User: Which surface does this antibody Fv cover on its target, a DUF4926 domain-containing protein from Eubacteriales?

Target: MYYKQVMLYAVRTPCGEDVIEGEFVGVRTKSGNEYYGILYDVGSEELKVVVVTDSDKEVSIKYSDIESLSPESKDF

Starting design: VH: EVQLVESGAEVKKPGSSVKVSCKASGGTGPIYSYTWVRQAPGQGLEWVGGFFSIIDRRNYAQKFQGRVTITADESTSTAYMELTSLTSEDTAVYYCARRDYKSDEYSIPWGQGTLVTVSS VL: DIQLTQSPSSLSASVGDRVTITCQASQDIEGFLNWYQQKPGKAPNLLIYDASKLQTGVPSRFRGSGSGTDFTFTISSLQPEDIATYYCQQKYSSVWTFGQGTRLEIK

The predicted pose of the binder on its target:
């Protein structure tokens, strides 16, 4: 067992929910795309997800393109 | 910059096992993946398998399924690849690579490679 | 598994030439293809990720393009230090595969 200080950014949704880097998330875009994976980078204008189901795809999604963002189950 | 140092070269007999280590140093974070790739003398790159942190996902190439185990020790920032039931066909340089997902830049540092020689 | 086939398997070119290498996937992999350079005795080095994006520090003479099943890697003006073997690799699947490699030599 060991303790390690880490710094993780969060994005605050319009509903006031904070979603933190390292969480498994679902993202639906305004164009109808859906992504399920680990939120690994919360930037100033976009977030990045690695789709970890049976893929290693990395996607960047601008906040302006997000219809919904929520924590999800890690079941895949 | 993350740097990877692999364990030293090994000479093994057929039927034995080898465990190669890959130690990461530098600014590592909690969201990462390791990849193991081998290269037989004069041949191309062959993916062995990978590990993804957070969900503990382990994936192996079909030809290694049942003979390879890839692990990572978060406390020491070290990944391991163990290959069992060795044959001369397993003689190769084994490389590790690591992707850290906490950067705005896409970077995949590689280890220097570990030569594993299997001979009777 | 997703197979990647490179063409040509080897080529010789002169300094200053434009060099083109292709990679064909056995199925649609969207844009999730990387290109690596490996110099003799060294580990592979990523040049291009996600079909067309350069890793930081990679010279601009290296370019990648394509999507779906057909991908192209180009060196606009070959330099002596570009002698290497080049590999494509897909990350569309969590089971990676590499192309068989293209050996590039100077005439």
């Amino acid at each position: 067992m060991y303790y390690k200080q880490v710094m993780l950014y969060a994005v605050r949704t319009p509903c006031g929910e904070d979603v933190i880097e390292g969480e498994f998330v679902g993202v639906r875009t305004k164009s109808g795309n859906e992504y399920y994976g680990i939120l690994y980078d919360v930037g100033s204008e976009e977030l990045k997800v690695v789709v970890v189901t049976d893929s290693d795809k990395e996607v960047s999604i601008k906040y302006s393109d997000i219809e919904s963002l929520s924590p999800e189950s890690k079941d895949f | 910059e993350v740097q990877l140092v692999e364990s030293g070269a090994e000479v093994k007999k057929p039927g034995s096992s080898v465990k190669v280590s890959c130690k990461a140093s530098g600014g590592t974070g909690p969201i990462y993946s390791y990849t193991w790739v081998r290269q037989a003398p004069g041949q191309g790159l062959e993916w062995v398998g990978g590990f993804f942190s957070i969900i503990d996902r382990r994936n192996y190439a079909q030809k290694f399924q049942g003979r390879v185990t890839i692990t990572a020790d978060e406390s020491t920032s070290t990944a391991y690849m163990e290959l069992t039931s060795l044959t001369s066909e397993d003689t190769a340089v084994y490389y590790c690579a690591r992707r850290d997902y906490k950067s705005d830049e896409y970077s995949i540092p590689w280890g220097q490679g570990t030569l594993v020689t299997v001979s009777s | 598994d997703i197979q990647l086939t490179q063409s040509p398997s080897s080529l010789s070119a002169s300094v200053g030439d434009r060099v083109t290498i292709t990679c064909q996937a056995s199925q649609d992999i969207e844009g999730f293809l990387n290109w690596y350079q490996q110099k003799p005795g060294k580990a592979p080095n990523l040049l291009i990720y996600d079909a067309s994006k350069l890793q930081t520090g990679v010279p601009s003479r290296f370019r990648g393009s394509g999507s779906g099943t057909d991908f192209t890697f180009t060196i606009s003006s070959l330099q002596p230090e570009d002698i290497a073997t080049y590999y494509c690799q897909q990350k569309y699947s969590s089971v990676w595969t590499f192309g068989q490699g293209t050996r590039l030599e100077i005439k």

Expert: It covers several strands and nearby loops, including a hydrophobic patch at I38, Y40, V50 and V52 and a polar stretch from D54 to E58. Binder residues are marked HC or LC for heavy or light chain, and unmarked residues are the target's. Numbering is sequential along each chain. All structures and effects of edits are inferred from predictions, not measured.

User: How does binding shift, if at all, with HC P30→R, HC F52→L, HC I55→V and LC S94→Q?

Expert: It is predicted to shift downward. The smaller HC L52 keeps I38 but loses V50 and V52, while HC V55 trades V52 and F76 for F24. LC Q94 loses a backbone hydrogen bond to D54, and HC R30 only grazes the target. Thinner hydrophobic packing may contribute.

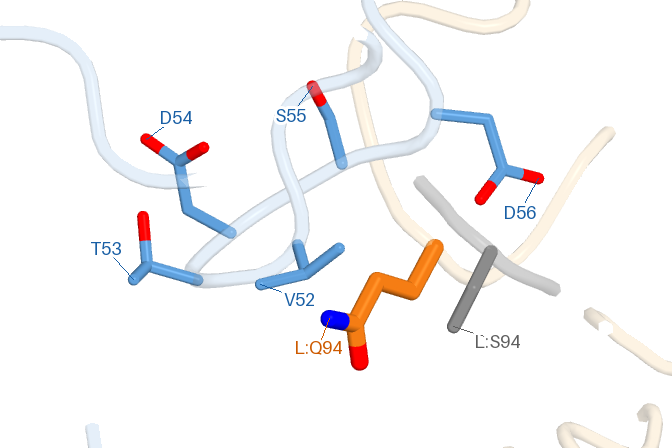
LC S94→Q near D54 and S55, with the old side chain gray, the new one orange and target residues blue. In every panel, a dashed line is a polar contact in that particular model; the text follows the consensus of the predictions, so the two can differ.

User: Do HC P30→R, HC F52→L, LC Y92→D and LC S94→M reduce affinity?

Expert: Yes, predicted affinity falls sharply. In the running best, HC F52 covers the hydrophobic patch, LC Y92 lies against K57 and LC S94 meets D54. This candidate cannot be placed reliably, so its contacts are unknown.

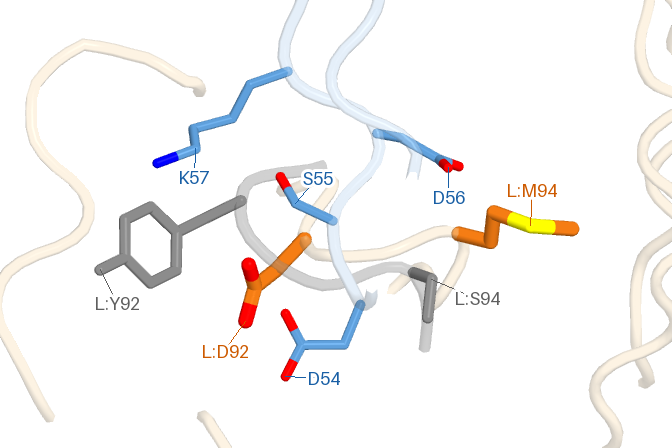
LC Y92→D and LC S94→M near D54 to K57, overlaid on the earlier pose.

User: Do HC S103→A, LC F32→Y and LC Y92→D improve affinity?

Expert: No, predicted affinity is about steady, so the start remains the running best. LC Y32 still rests on K57, but LC D92 loses that contact. A new salt bridge from HC K102 to D41 may help offset the loss.

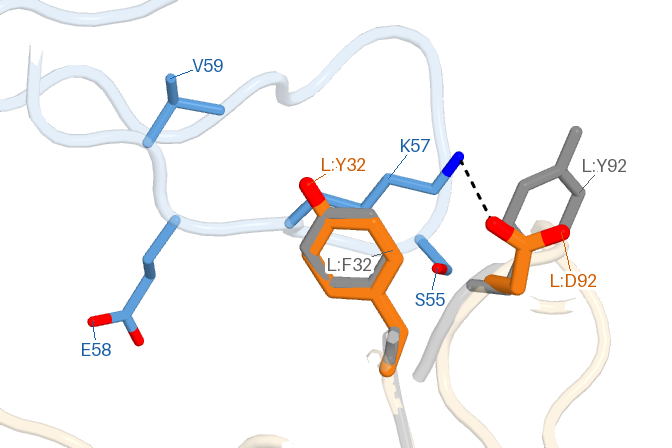
LC Y92→D and LC F32→Y near S55, K57 and E58.

User: How does binding shift with HC I31→T, LC E30→D and LC S94→Y?

Expert: Modelled binding shifts far downward. Threonine puts a polar group where HC I31 touches G22, I38 and Y40, and aspartate shortens the acid that pairs with K57. Either could hurt, but no dependable pose shows the cause.

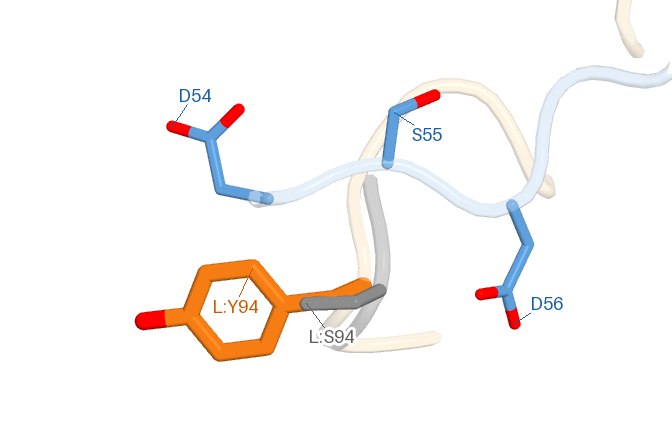
LC S94→Y near D54, S55 and D56, overlaid on the earlier pose.

User: Do HC I54→F, HC R57→H and LC K91→N weaken binding?

Expert: Yes, it is expected to weaken greatly, and the pose is uncertain. HC R57 and LC K91 form salt bridges with D56 and E58 respectively, so removing both charges plausibly costs attraction. Phenylalanine also adds bulk where HC I54 meets I38.

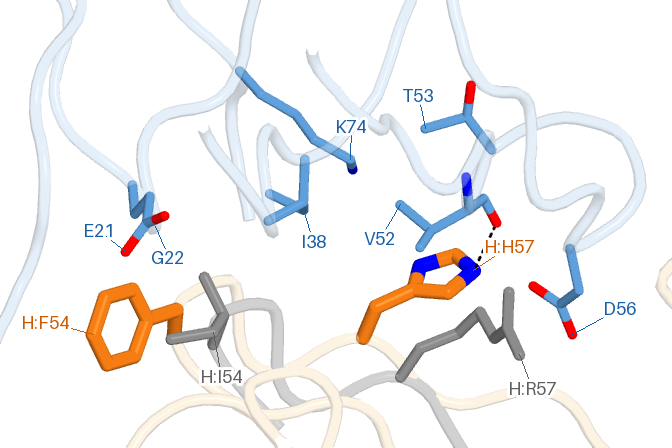
HC R57→H and HC I54→F near I38, V52 and D56.

User: Does affinity improve with HC I55→F, HC R57→L, HC R99→M and LC K91→Q?

Expert: No, computed affinity drops steeply. The new contacts are unresolved, but neutral side chains replace three positive partners of D56 and E58, probably leaving those acids poorly compensated.

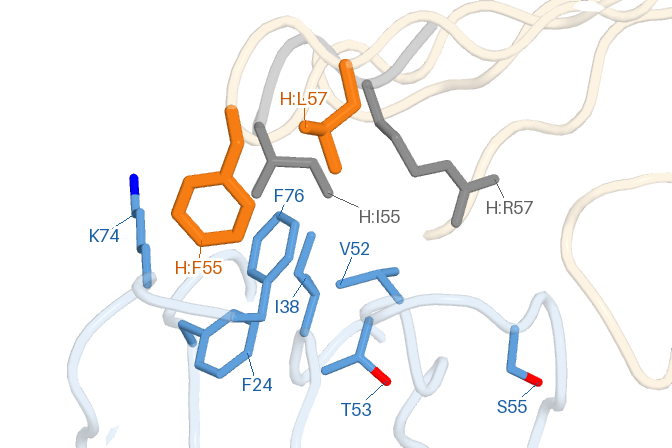
HC I55→F and HC R57→L near F24, V52 and F76, overlaid on the earlier pose.

User: Does binding shift with HC R99→K, HC D104→L and HC Y106→L?

Expert: It shifts downward in the prediction. HC K99 keeps the salt bridge to E58, but neither leucine makes steady contact, so the packing of HC Y106 against E58 is gone. The bridge from LC E30 to K57 also disappears.

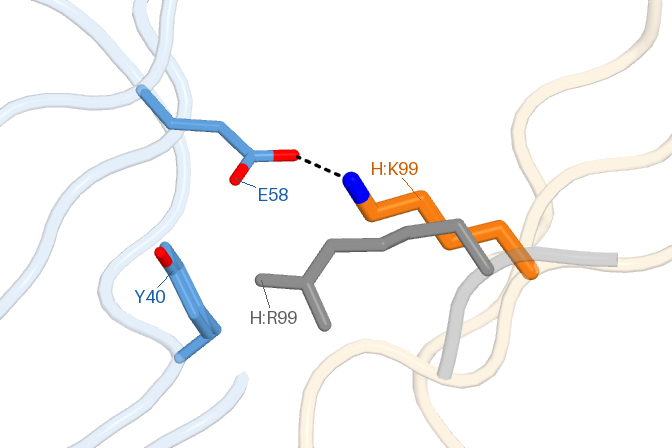
HC R99→K near Y40 and E58.

User: Do HC I31→P, HC R57→M and HC Y101→F reduce affinity?

Expert: Yes, predicted affinity is far lower, with no trustworthy pose. Methionine cannot reproduce the salt bridge from HC R57 to D56, and proline may distort the first HC loop. HC Y101, which lies against Y40, V50 and E58, loses only its hydroxyl.

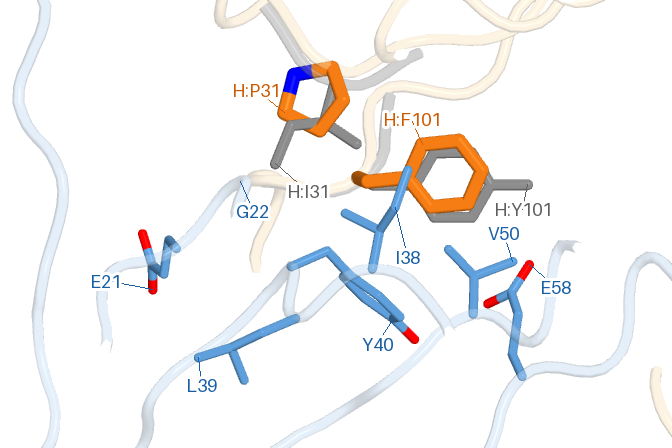
HC Y101→F and HC I31→P near I38, Y40 and E58, overlaid on the earlier pose.

User: Do HC I31→M, HC F52→L, LC F32→Y and LC V95→T strengthen binding?

Expert: No, modelled binding is much weaker. Both HC edits reshape side chains that touch I38, hinting that hydrophobicity alone is not enough there. The candidate's placement is too uncertain to confirm this.

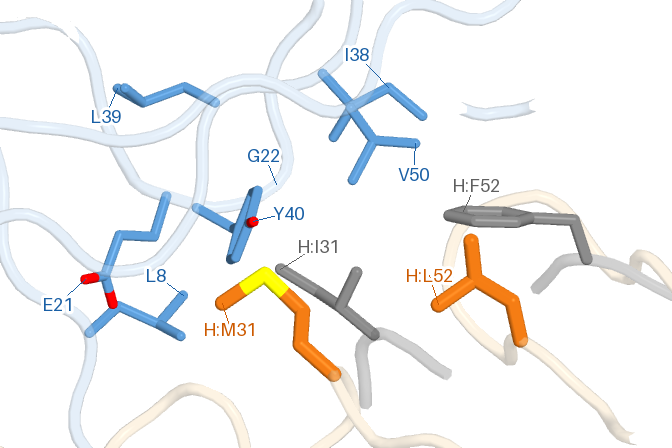
HC I31→M and HC F52→L near I38, Y40 and V50.

User: How does binding respond to HC R57→L, HC D104→E and LC E30→Q?

Expert: It is predicted to fall a long way. The edits neutralize salt-bridge partners of D56 and K57, a likelier cause than lengthening the peripheral HC D104, though no reliable pose emerges.

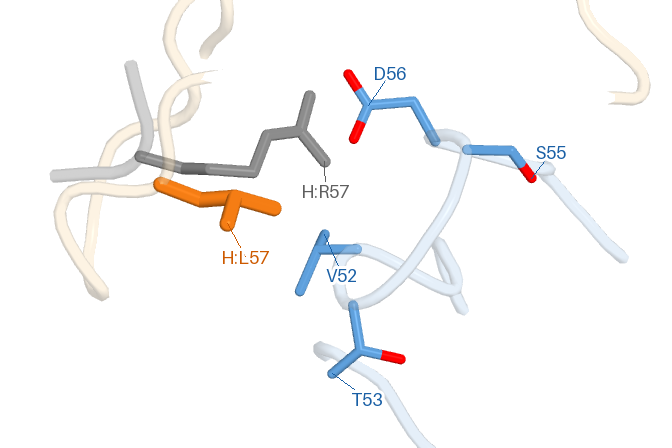
HC R57→L near V52, S55 and D56.

User: Do HC P30→R, HC S103→P and LC Y92→D reduce affinity?

Expert: No, predicted affinity increases, and this becomes the running best. LC D92 replaces packing against K57 with a salt bridge. HC P103 settles against D41, which serine only brushes, and HC D104 gains a backbone hydrogen bond there. These gains may outweigh HC I31 losing G22 and Y40, while HC R30 has no steady contact. The LC D92 bridge is absent in the earlier candidate that holds steady, so it seems to depend on context.

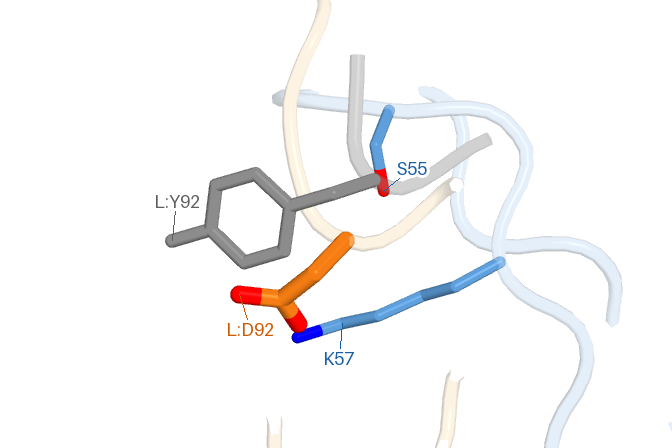
LC Y92→D near S55 and K57.

User: With those carried forward, do HC I31→T, HC I54→V, LC F32→P and LC S93→L improve affinity?

Expert: No, computed affinity drops, and the binder sits differently. HC T31 moves from I38 to E21, HC V54 loses F24, and LC P32 leaves K57. New contacts from LC L93 to V50, D56 and E58 apparently do not compensate.

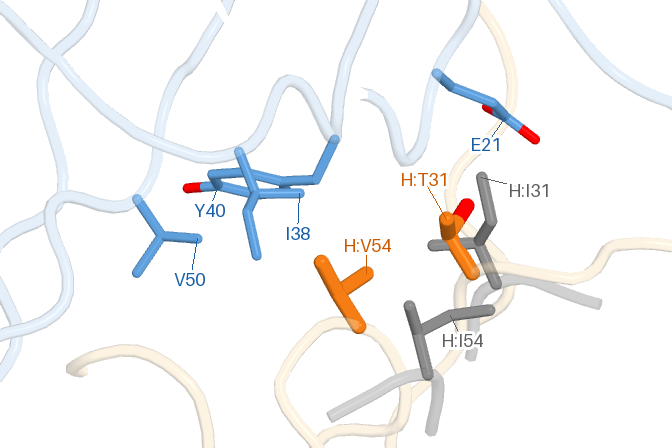
HC I54→V and HC I31→T near E21, I38 and Y40, with the old binder overlaid on the new pose.

User: How does binding shift with HC P103→A, LC F32→Y, LC S94→Y and LC V95→P?

Expert: It is predicted to shift upward, so all four edits join the running best. Where serine only skims the surface, LC Y94 lies against S55 and D56 and hydrogen-bonds to D56. HC A103 keeps D41, LC Y32 keeps K57, and LC P95 makes no steady contact. The reach of LC Y94 plausibly helps, but it also appears in a much poorer candidate and is never tested alone.

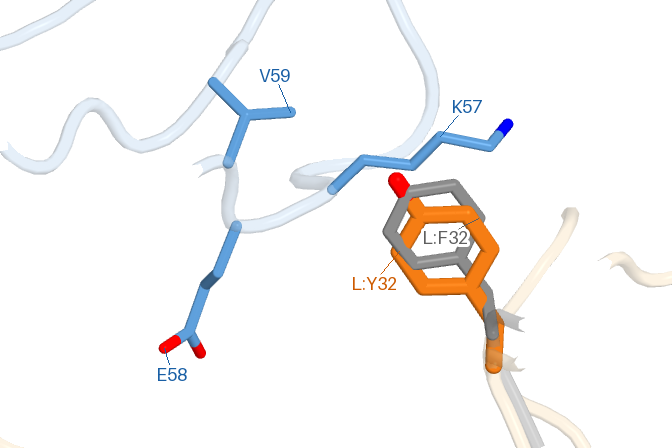
LC F32→Y near K57, E58 and V59.

User: Do HC Y101→F, LC Y32→D and LC D92→E lower affinity?

Expert: Yes, modelled affinity decreases. HC F101 keeps the same packing partners, and LC D32, LC E92 and LC E30 all form salt bridges with K57. That lysine loses its aromatic neighbor and a backbone hydrogen bond, however, and three clustered acids may repel one another.

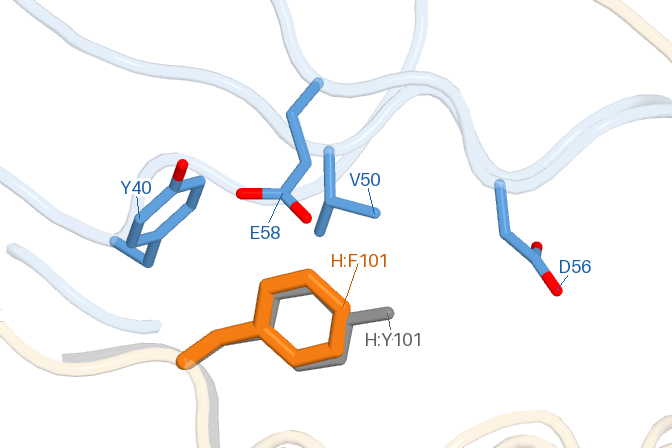
HC Y101→F near Y40, V50 and E58.

User: Do HC R30→D, HC I31→Y, HC R99→Y and HC K102→S improve binding?

Expert: No, it is expected to be far weaker, and its contacts cannot be assigned. Tyrosine cannot replace the salt bridge from HC R99 to E58, and HC Y31 may crowd I38. The binder also becomes more negative opposite several target acids.

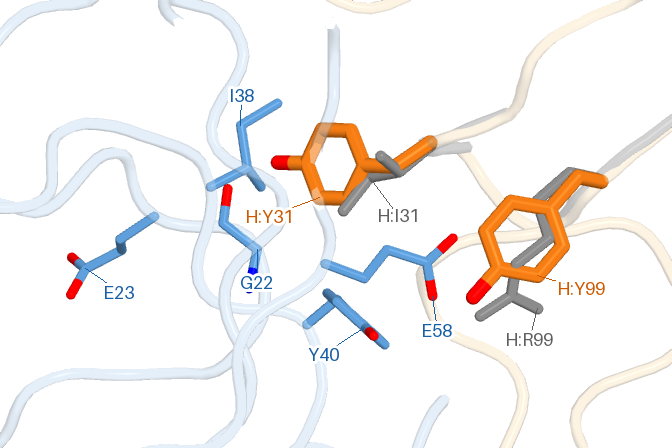
HC I31→Y and HC R99→Y near I38, Y40 and E58, overlaid on the earlier pose.

User: What happens to binding with HC F52→R, HC I55→V and LC D92→G?

Expert: Predicted binding falls sharply, and the pose shifts. HC R52 gains a salt bridge to D56 but gives up I38 and V52. HC V55 also loses V52, and LC G92 keeps only its backbone hydrogen bond to K57. The new charge pair seems a poor exchange.

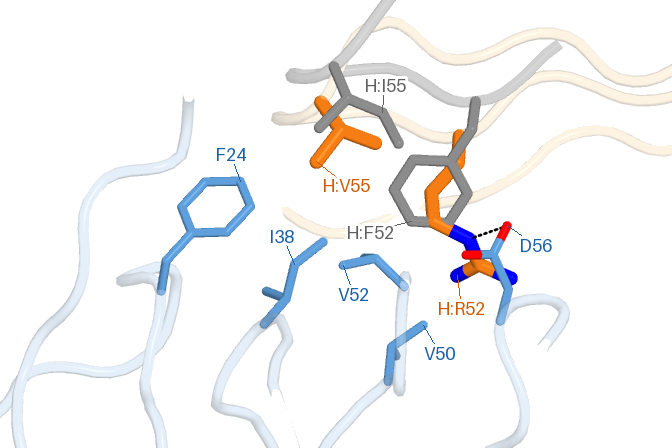
HC F52→R and HC I55→V near F24, V50, V52 and D56.

User: Do HC I54→A, HC R57→I, HC R99→K and LC S93→G reduce affinity?

Expert: Yes, computed affinity decreases. HC A54 no longer reaches F24 or I38, and HC I57 touches K74 instead of bonding to V52 and D56. HC K99 still pairs with E58 and LC G93 stays peripheral, so the first two edits look the likelier causes.

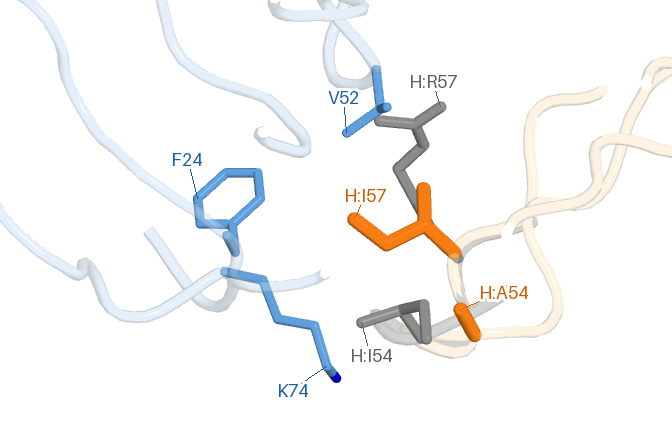
HC R57→I and HC I54→A near F24, V52 and K74, with the old binder overlaid on the new pose.

User: Which design is best overall?

Expert: The one carrying HC P30→R, HC S103→A, LC F32→Y, LC Y92→D, LC S94→Y and LC V95→P. It is predicted to bind far better than the start, with moderate confidence in its interface.

Final design: VH: EVQLVESGAEVKKPGSSVKVSCKASGGTGRIYSYTWVRQAPGQGLEWVGGFFSIIDRRNYAQKFQGRVTITADESTSTAYMELTSLTSEDTAVYYCARRDYKADEYSIPWGQGTLVTVSS VL: DIQLTQSPSSLSASVGDRVTITCQASQDIEGYLNWYQQKPGKAPNLLIYDASKLQTGVPSRFRGSGSGTDFTFTISSLQPEDIATYYCQQKDSYPWTFGQGTRLEIK

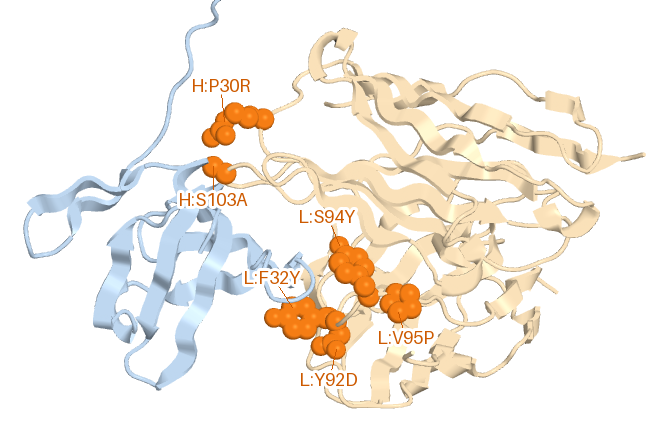
The final complex, with the target pale blue, the binder pale orange and side chains that differ from the start as orange spheres.

User: What does this target want from a binder?

Expert: The predictions favor hydrophobic cover over F24, I38, V50 and V52, supplied by HC I31, HC F52, HC I54 and HC I55, with the ring of HC Y101 against Y40. They favor arginines at HC 57 and HC 99 facing D56 and E58. They also favor an aromatic at LC 32 and aspartate at LC 92 around K57, tyrosine at LC 94 reaching D56, and compact alanine or proline at HC 103 beside D41.

They disfavor removing those positive charges, shrinking or charging the hydrophobic side chains, and trading the ring beside K57 for another acid. Because every candidate combines several edits, each single-position preference remains an inference.